# Reshaping a Nanobody Against a Phasin Family Protein

The target is a phasin family protein from Hyphomicrobiales, possibly one domain of it: MAYGKLSENGLKTAIDQTKEAIQRGHDLLKTVAEKPTTKGLELVAASTPLLIEKLEQDLAKLEKALEKKSKA

The starting nanobody, the first baseline, numbered sequentially along the chain: QVQLVESGGGLVQPGGSLRLSCAASGSISSSDVFGWYRQAPGKQRELVAHILSGDITGYADSVKGRFTISRDNAKNTVYLQMNSLKPEDTAVYYCNEAKDPFAIGYGDDDAPGSSWGQGTQVTVSS

The predicted pose of the binder on its target:
């Protein structure tokens, strides 16, 4: 994704949305750990850490882009 | 929110292959999440494969190594390649979209935010 094309407000919105998605991923992992899992939930629980990792990488890139945009 | 239509099912012998297609009636984005589900008679619908943002994929243990989910965003289509088919793969197969792959129930019979289409029948019989 080309973050340099987003406005400063666009970057702030994307950062907030990404943080919220990461938190929801962690909430899902906690909920699955607290309940008997079905096969479908096991599949989702196995994929969730990978998606969180990708979202954390995206967040780092977004925050770097915002820092550059704010100093320009 | 888009309408999804499944196709590509049929009757095959054990060991055979089929490719299912899931055609969207409207635009889909690369951030949209899709799953393939199946339901055999008298059983609950189960998630067998999903594709998430960044092309992260996941598979039920019963289909790992045999099924491959993929998508072609230019064609608004998601695919399920099914190889080495077994009689226990016999079911009606459905695709569905999940706006939030983290919602509780994604991958269960109560997939979030979905109305189920007619599906496509896969029958594996010698």
């Amino acid at each position: 994704m080309a973050y340099g094309k987003l406005s400063e407000n666009g970057l702030k919105t994307a950062i907030d949305q990404t943080k919220e998605a990461i938190q929801r991923g962690h909430d899902l992992l906690k909920t699955v750990a607290e309940k008997p899992t079905t096969k479908g939930l096991e599949l989702v629980a196995a994929s969730t850490p990978l998606l969180i990792e990708k979202l954390e990488q995206d967040l780092a890139k977004l925050e770097k882009a915002l820092e550059k945009k704010s100093k320009a | 929110q888009v309408q999804l239509v499944e196709s590509g099912g049929g009757l095959v012998q054990p060991g055979g292959s089929l490719r299912l297609s899931c055609a969207a009636s409207g635009s889909i984005s690369s951030s949209d999440v899709f799953g393939w589900y199946r339901q055999a008679p008298g059983k609950q619908r189960e998630l067998v494969a999903h594709i998430l943002s960044g092309d992260i994929t996941g598979y039920a243990d019963s289909v790992k190594g045999r099924f491959t989910i993929s998508r072609d965003n230019a064609k608004n289509t998601v695919y399920l390649q099914m190889n080495s088919l077994k009689p226990e793969d016999t079911a009606v197969y459905y695709c569905n979209e999940a706006k939030d792959p983290f919602a509780i129930g994604y991958g269960d019979d109560d997939a979030p935010g979905s109305s189920w289409g007619q599906g496509t029948q896969v029958t594996v019989s010698s």

Every structure here, and every change in binding, is a computed prediction, not a measurement.

## 1. Tyr59, Phe102 and Gly105

What happens with histidine in place of Tyr59, isoleucine in place of Phe102 and tyrosine in place of Gly105? In the baseline, Tyr59 (CDR2) lightly touches the target's Leu43, and Gly105 (CDR3) does the same to its Leu41. Phe102 (CDR3) does far more, packing against the target's Ala21, Arg24, Gly25, Leu28, Thr48, Leu51 and Leu55.

Together, the three mutations are predicted to weaken binding, so the baseline stays. The model does not settle on a placement for the new side chains. Isoleucine is smaller than phenylalanine and lacks its ring, which may cost contact at 102, but the three effects cannot be separated.

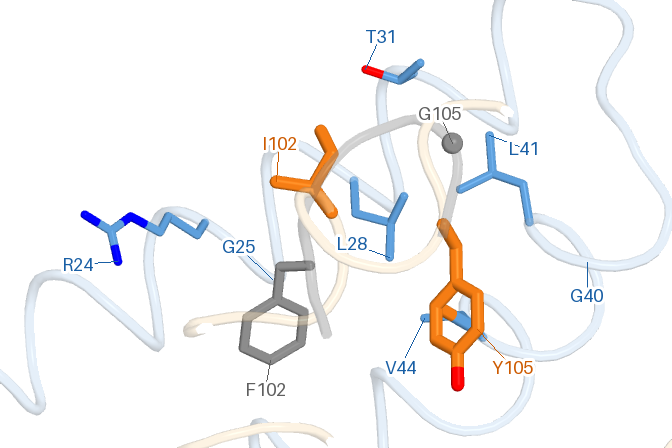
Isoleucine in place of Phe102 and tyrosine in place of Gly105, with the old side chains gray, the new ones orange and the target's Arg24, Gly25, Leu28, Thr31, Gly40, Leu41 and Val44 blue. These views use one predicted model apiece and draw its polar contacts as dashes; some don't hold up in repeat predictions, and the text doesn't count them.

## 2. His50

Does the binder need a side chain at position 50? This variant puts glycine in place of His50, a CDR2 residue that packs on the target's Leu43 and Val44 and hydrogen-bonds to its Ser47.

Binding is predicted to weaken, and the baseline is kept. No reliable position emerges for the altered loop. The likely reason is simple: glycine has no side chain with which to replace either the packing or the hydrogen bond.

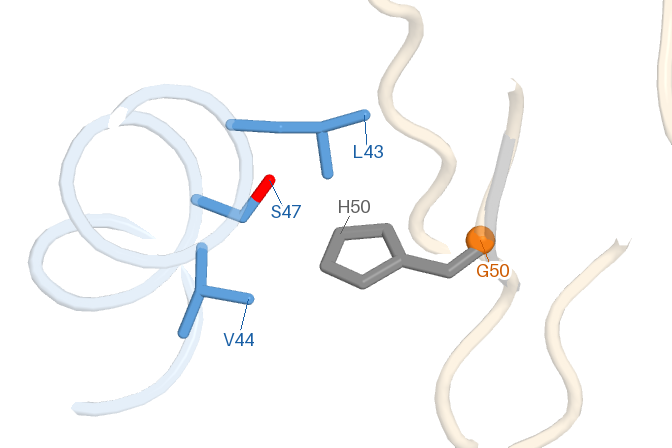
Glycine in place of His50, laid onto the earlier design's pose, with the target's Leu43, Val44 and Ser47.

## 3. Pro101

Can a charged residue stand where a proline meets a leucine? Here aspartate goes in place of Pro101, which sits in CDR3 and packs on the target's Leu51.

The mutation is predicted to leave binding about unchanged, so it is not carried forward. Asp101 still packs on Leu51. Nearby, the binder's Leu52 loses its packing on Leu51, and Phe102 loses Thr48 and Leu55. The contacts alone do not explain why these losses carry so little predicted cost.

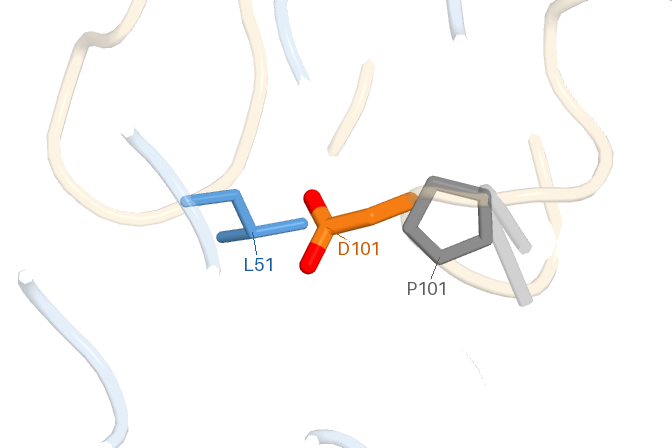
Aspartate in place of Pro101, with the target's Leu51.

## 4. Gly58, Gly105 and Asp108

How does the interface take to more bulk in two loops at once? The variant has serine in place of Gly58, tryptophan in place of Gly105 and leucine in place of Asp108. Gly58 (CDR2) grazes the target's Leu43 and Ser47, Gly105 (CDR3) grazes its Leu41, and Asp108 (CDR3) has no steady target contact.

As a group, these mutations are predicted to weaken binding, and the baseline remains. The new contacts are uncertain. Tryptophan is the largest side chain there is, so crowding at 105 is one possible reason, though nothing here isolates it.

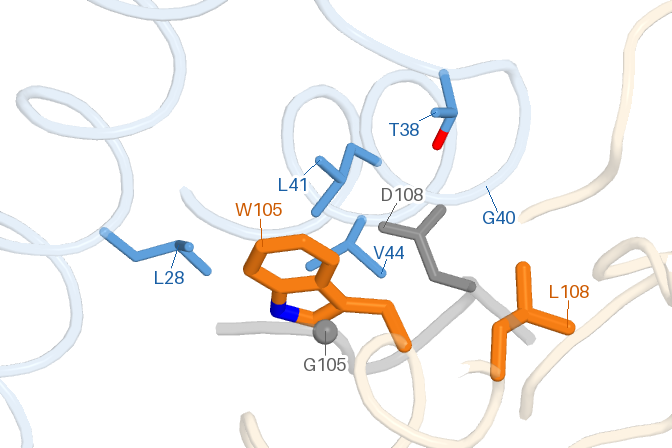
Tryptophan in place of Gly105 and leucine in place of Asp108, laid onto the earlier design's pose, with the target's Leu28, Thr38, Gly40, Leu41 and Val44.

## 5. Gly54, Gly58 and Ile104

Would greasier CDR2 glycines help? This variant places leucine in place of Gly54, isoleucine in place of Gly58 and, in CDR3, valine in place of Ile104. Gly54 brushes the target's Lys54, Gly58 brushes its Leu43 and Ser47, and Ile104 makes no steady contact.

The combination is predicted to weaken binding, leaving the baseline as it was. The model gives no dependable view of the new side chains. Two glycines become bulky residues, which may crowd the loop, but the share of each mutation is unknown.

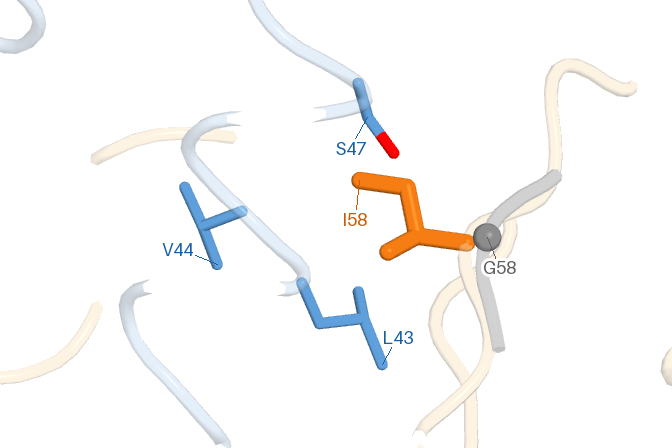
Isoleucine in place of Gly58, laid onto the earlier design's pose, with the target's Leu43, Val44 and Ser47.

## 6. Asp100, Tyr106 and Gly107

What if CDR3 becomes more acidic? The mutations are glutamate in place of Asp100, aspartate in place of Tyr106 and aspartate in place of Gly107. Asp100 packs on the target's Arg24 and forms a salt bridge with it, Tyr106 packs on Val44, and Gly107 just reaches Gly40.

Predicted binding weakens, and the baseline does not change. No trustworthy placement is available for the new residues. Glutamate keeps the negative charge that Arg24 favors, so loss of charge at 100 is not the explanation; which mutation does the harm stays open.

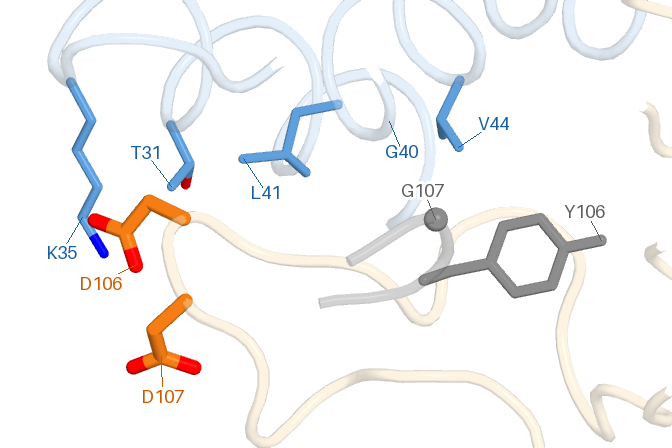
Aspartate in place of both Tyr106 and Gly107, laid onto the earlier design's pose, with the target's Thr31, Lys35, Gly40, Leu41 and Val44.

## 7. Thr57

Does a negative charge matter at the rim of CDR2? The variant carries aspartate in place of Thr57, which makes only slight contact with the target's Ser47.

Binding is predicted to hold about steady, and the baseline keeps its threonine. Asp57's own contacts are not confidently placed. With so little contact to begin with, there was probably little to lose.

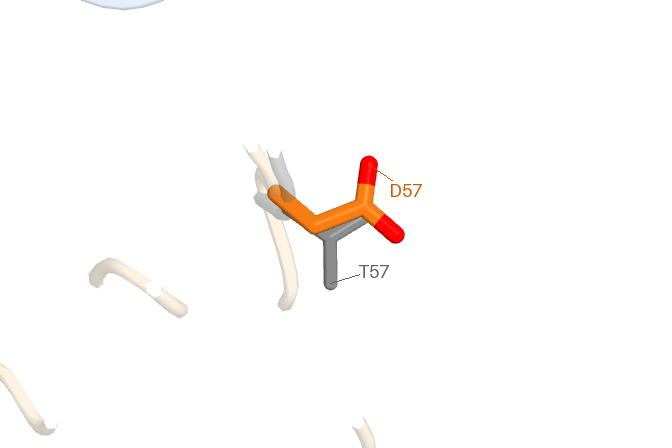
Aspartate in place of Thr57, with no target residue close enough to be drawn.

## 8. Asp109

Can a residue that does not touch the target still matter? Glutamate goes in place of Asp109, a CDR3 residue with no steady target contact.

This mutation is predicted to strengthen binding, so glutamate at 109 enters the baseline. Glu109 does not touch the target either. Elsewhere, His50 gains packing on the target's Ser47 but loses Val44, and the binder's Asp61 comes near the target's Glu42, a pairing of like charges. These mixed shifts do not explain the gain.

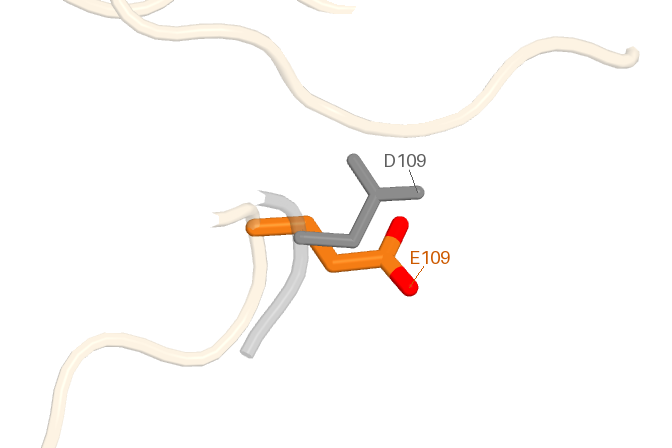
Glutamate in place of Asp109, with no target residue close enough to be drawn.

## 9. Asp108

What does a large aromatic do near the end of CDR3? The mutation is phenylalanine in place of Asp108, which in the current baseline lightly touches the target's Thr38.

The variant is predicted to weaken binding and is set aside. Where Phe108 would rest is unclear. A small charged side chain has become a large greasy one beside a polar threonine, which may be a poor match.

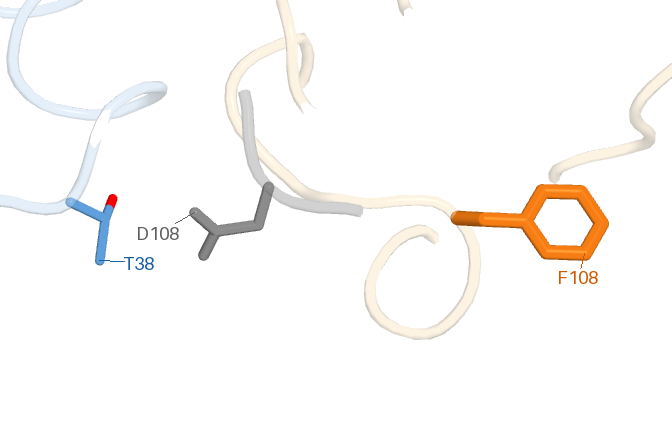
Phenylalanine in place of Asp108, laid onto the earlier design's pose, with the target's Thr38.

## 10. Asp100

How much rests on the charge at position 100? This variant has isoleucine in place of Asp100, the CDR3 residue whose salt bridge reaches the target's Arg24.

Predicted binding is weaker, and the baseline retains its aspartate. Ile100 has no confident contacts. Isoleucine is uncharged and cannot form a salt bridge with Arg24, the likeliest reason for the loss.

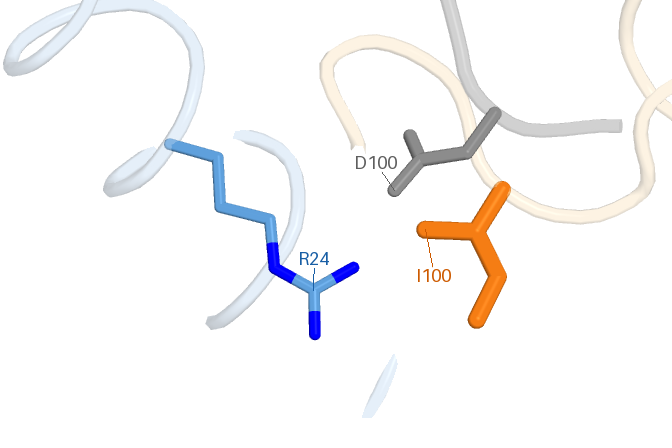
Isoleucine in place of Asp100, with the target's Arg24.

## 11. Gly107

Is there room for even a small side chain at 107? Serine goes in place of Gly107, a CDR3 residue lying lightly against the target's Gly40 and Val44.

Binding is predicted to weaken, so glycine stays in the baseline. The model is unsure how Ser107 sits. Serine is small, so the result suggests that this spot has little space to spare or needs glycine's flexibility.

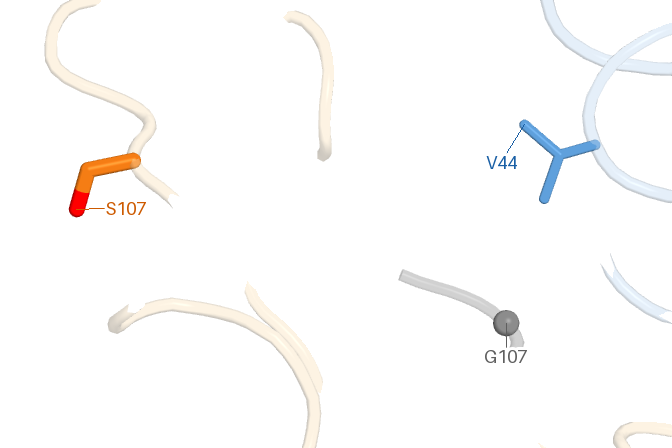
Serine in place of Gly107, laid onto the earlier design's pose, with the target's Val44.

## 12. Tyr59, Tyr106 and Gly107

What do three conservative-looking mutations do together? They are tryptophan in place of Tyr59, phenylalanine in place of Tyr106 and alanine in place of Gly107. Tyr59 (CDR2) skims the target's Leu43, Tyr106 (CDR3) packs on Val44, and Gly107 skims Gly40 and Val44.

The trio is predicted to weaken binding, and the baseline stands. None of the new contacts is settled. Alanine, like serine before it, adds a side chain at 107, which may contribute, but the other two mutations cannot be cleared.

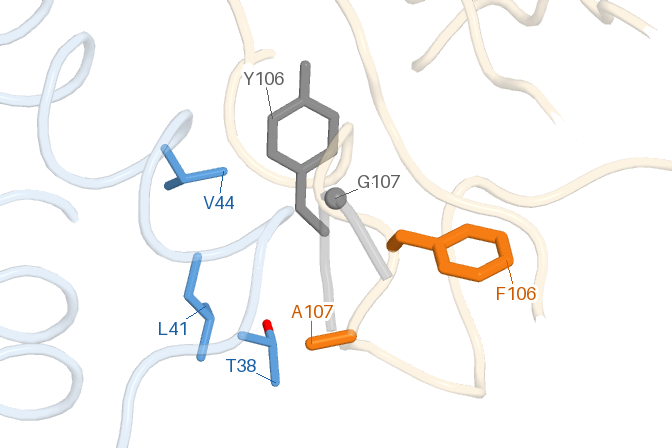
Phenylalanine in place of Tyr106 and alanine in place of Gly107, laid onto the earlier design's pose, with the target's Thr38, Leu41 and Val44.

## 13. Pro101 again

If aspartate made little difference here, what about a greasy side chain? The variant puts leucine in place of Pro101, which still packs on the target's Leu51.

It is predicted to strengthen binding and becomes the new baseline. Leu101 packs on both Val44 and Leu51, and the whole pose shifts. His50 regains Val44; Phe102 gains Asp27 and Thr31 while giving up Ala21 and Gly25; Asp61 no longer sits near Glu42. Leucine's larger greasy surface probably suits this greasy patch.

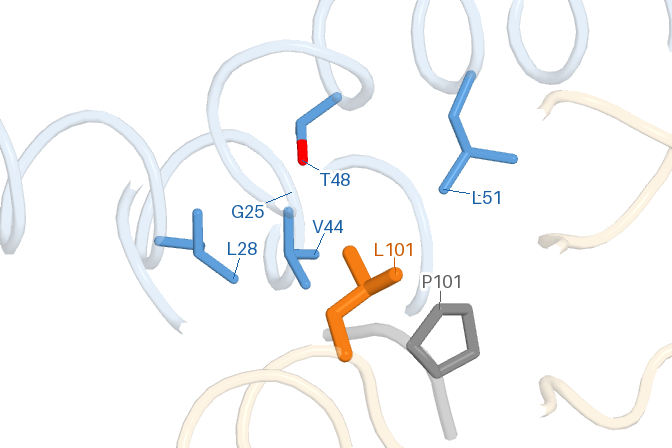
Leucine in place of Pro101, with the target's Gly25, Leu28, Val44, Thr48 and Leu51.

## 14. Ile56

Are two greasy side chains of the same size interchangeable? Leucine goes in place of Ile56, the CDR2 residue that packs on the target's Leu50 and Leu51.

Binding is predicted to weaken by a large margin, and isoleucine stays. Leu56 has no clear resting place in the model. Size and polarity barely change, so the side chain's shape may be what matters, though the contacts do not prove it.

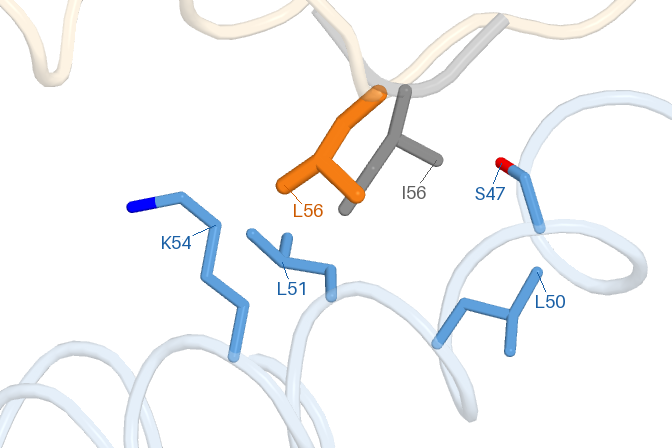
Leucine in place of Ile56, with the target's Ser47, Leu50, Leu51 and Lys54.

## 15. Leu101

Would a bigger greasy residue do more at 101? This mutation is phenylalanine in place of Leu101, which packs on the target's Val44 and Leu51.

The variant is predicted to weaken binding greatly, and the baseline keeps its leucine. Contacts for Phe101 are not resolved. Since phenylalanine is also greasy, its bulkier ring is the likelier problem.

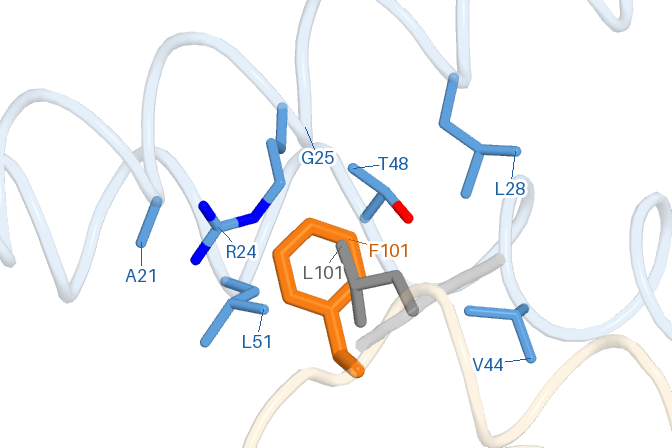
Phenylalanine in place of Leu101, with the target's Ala21, Arg24, Gly25, Leu28, Val44, Thr48 and Leu51.

## 16. Tyr106

What does Tyr106 contribute by itself? The variant has aspartate in place of this CDR3 tyrosine, which now packs on the target's Thr38 and Leu41.

Predicted binding is about the same, so the baseline is not replaced. Asp106 only grazes Leu41, and the side chain of the binder's Asp108 loses a hydrogen bond to the backbone of the target's Gly40. Leu101, however, gains packing on Leu28, which may offset part of the loss.

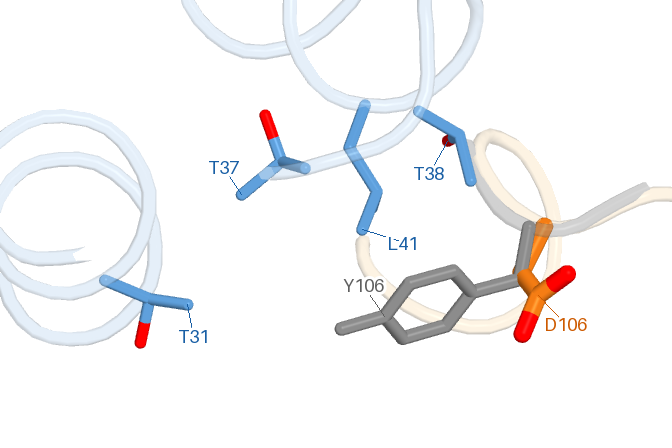
Aspartate in place of Tyr106, with the target's Thr31, Thr37, Thr38 and Leu41.

## 17. Leu101 again

Can position 101 carry a positive charge? Here lysine goes in place of Leu101, with its packing on the target's Val44 and Leu51.

The mutation is predicted to weaken binding by a wide margin, and leucine remains. Lys101 packs on Leu55 instead. Phe102 picks up Ala21, Leu51 and Leu55 but loses Asp27 and Thr31, while His50 loses its packing on Ser47. A charged side chain is probably a poor partner for this greasy patch.

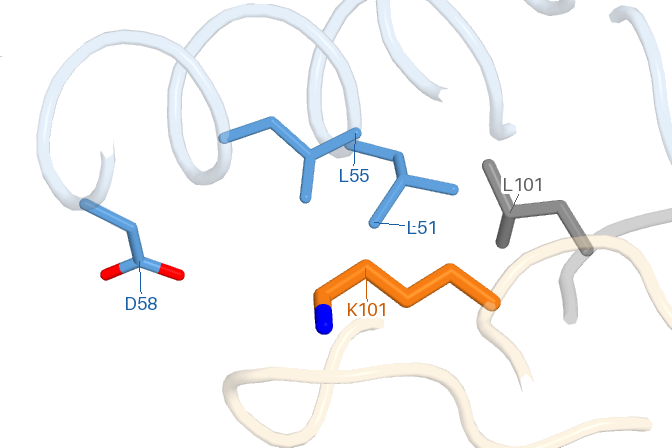
Lysine in place of Leu101, with the old binder laid onto the new pose and the target's Leu51, Leu55 and Asp58.

## 18. Val33, Ala98 and Ile104

What can mutations mostly away from the target do? They are leucine in place of Val33 (CDR1), serine in place of Ala98 (CDR3) and leucine in place of Ile104 (CDR3). Val33 and Ala98 have no steady target contact; Ile104 packs on the target's Val44.

Together they are predicted to strengthen binding, and all three join the baseline. Leu104 still packs on Val44, and the other two new residues still make no steady contact. Leu52 gains Ser47 and Leu101 gains Leu28, while Asp108 loses its side-chain hydrogen bond to Gly40's backbone. The added greasy packing may help, but no single mutation can be credited.

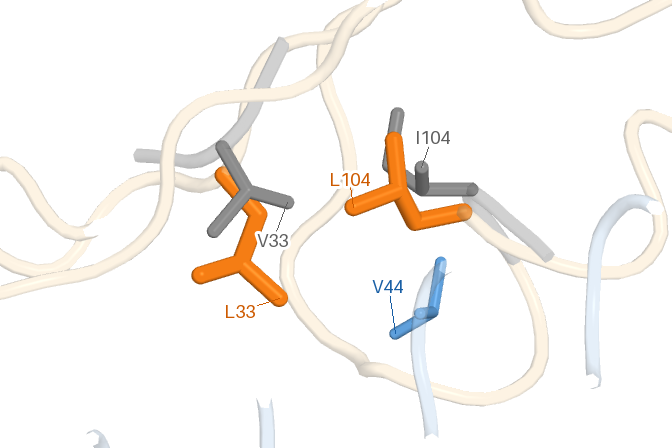
Leucine in place of Ile104 and leucine in place of Val33, with the target's Val44.

## The best design

This last variant is the best overall, with binding predicted to be far stronger than the starting design's. It carries Leu33, Ser98, Leu101, Leu104 and Glu109, and the model is moderately confident of its interface: QVQLVESGGGLVQPGGSLRLSCAASGSISSSDLFGWYRQAPGKQRELVAHILSGDITGYADSVKGRFTISRDNAKNTVYLQMNSLKPEDTAVYYCNESKDLFALGYGDEDAPGSSWGQGTQVTVSS

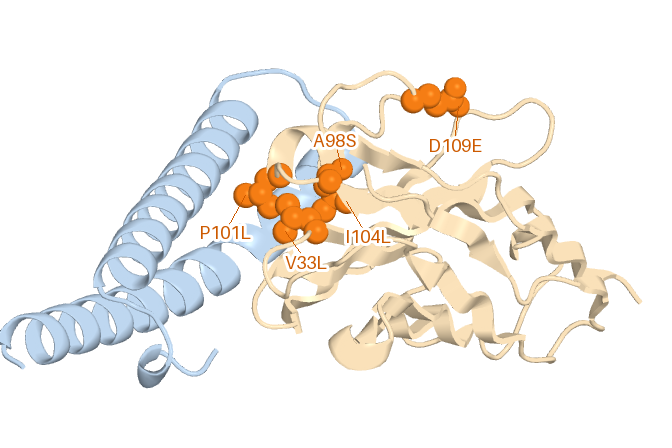
The whole final complex, with the target pale blue, the binder pale orange and the side chains that differ from the start as orange spheres.

## What this target wants from a binder

The predictions favor a greasy core facing the target's Leu43, Val44, Leu50 and Leu51, built from the binder's Leu47, Leu52, Ile56, Leu101 and Leu104. Fit matters as much as greasiness. Position 101 favors leucine over proline, aspartate, phenylalanine or lysine, and position 56 favors isoleucine over leucine.

Around that core, polar partners matter. An acid at 100 suits the target's Arg24; isoleucine there is predicted to be worse, while glutamate was tried only alongside other mutations. His50 both packs and hydrogen-bonds to Ser47, and glycine cannot replace it. Phe102 makes broad contact and looks worth keeping, though its only replacement came in a group.

Position 107 favors glycine: serine alone weakens predicted binding, and alanine and aspartate appear only in weakened groups. Avoid phenylalanine at 108. Bulk at 54, 58 and 105 is suspect but never isolated. Positions 57 and 106 tolerate aspartate, at least in the baselines where each was tried alone. Finally, glutamate at 109 is favored without touching the target, a reminder that contacts do not explain every predicted gain.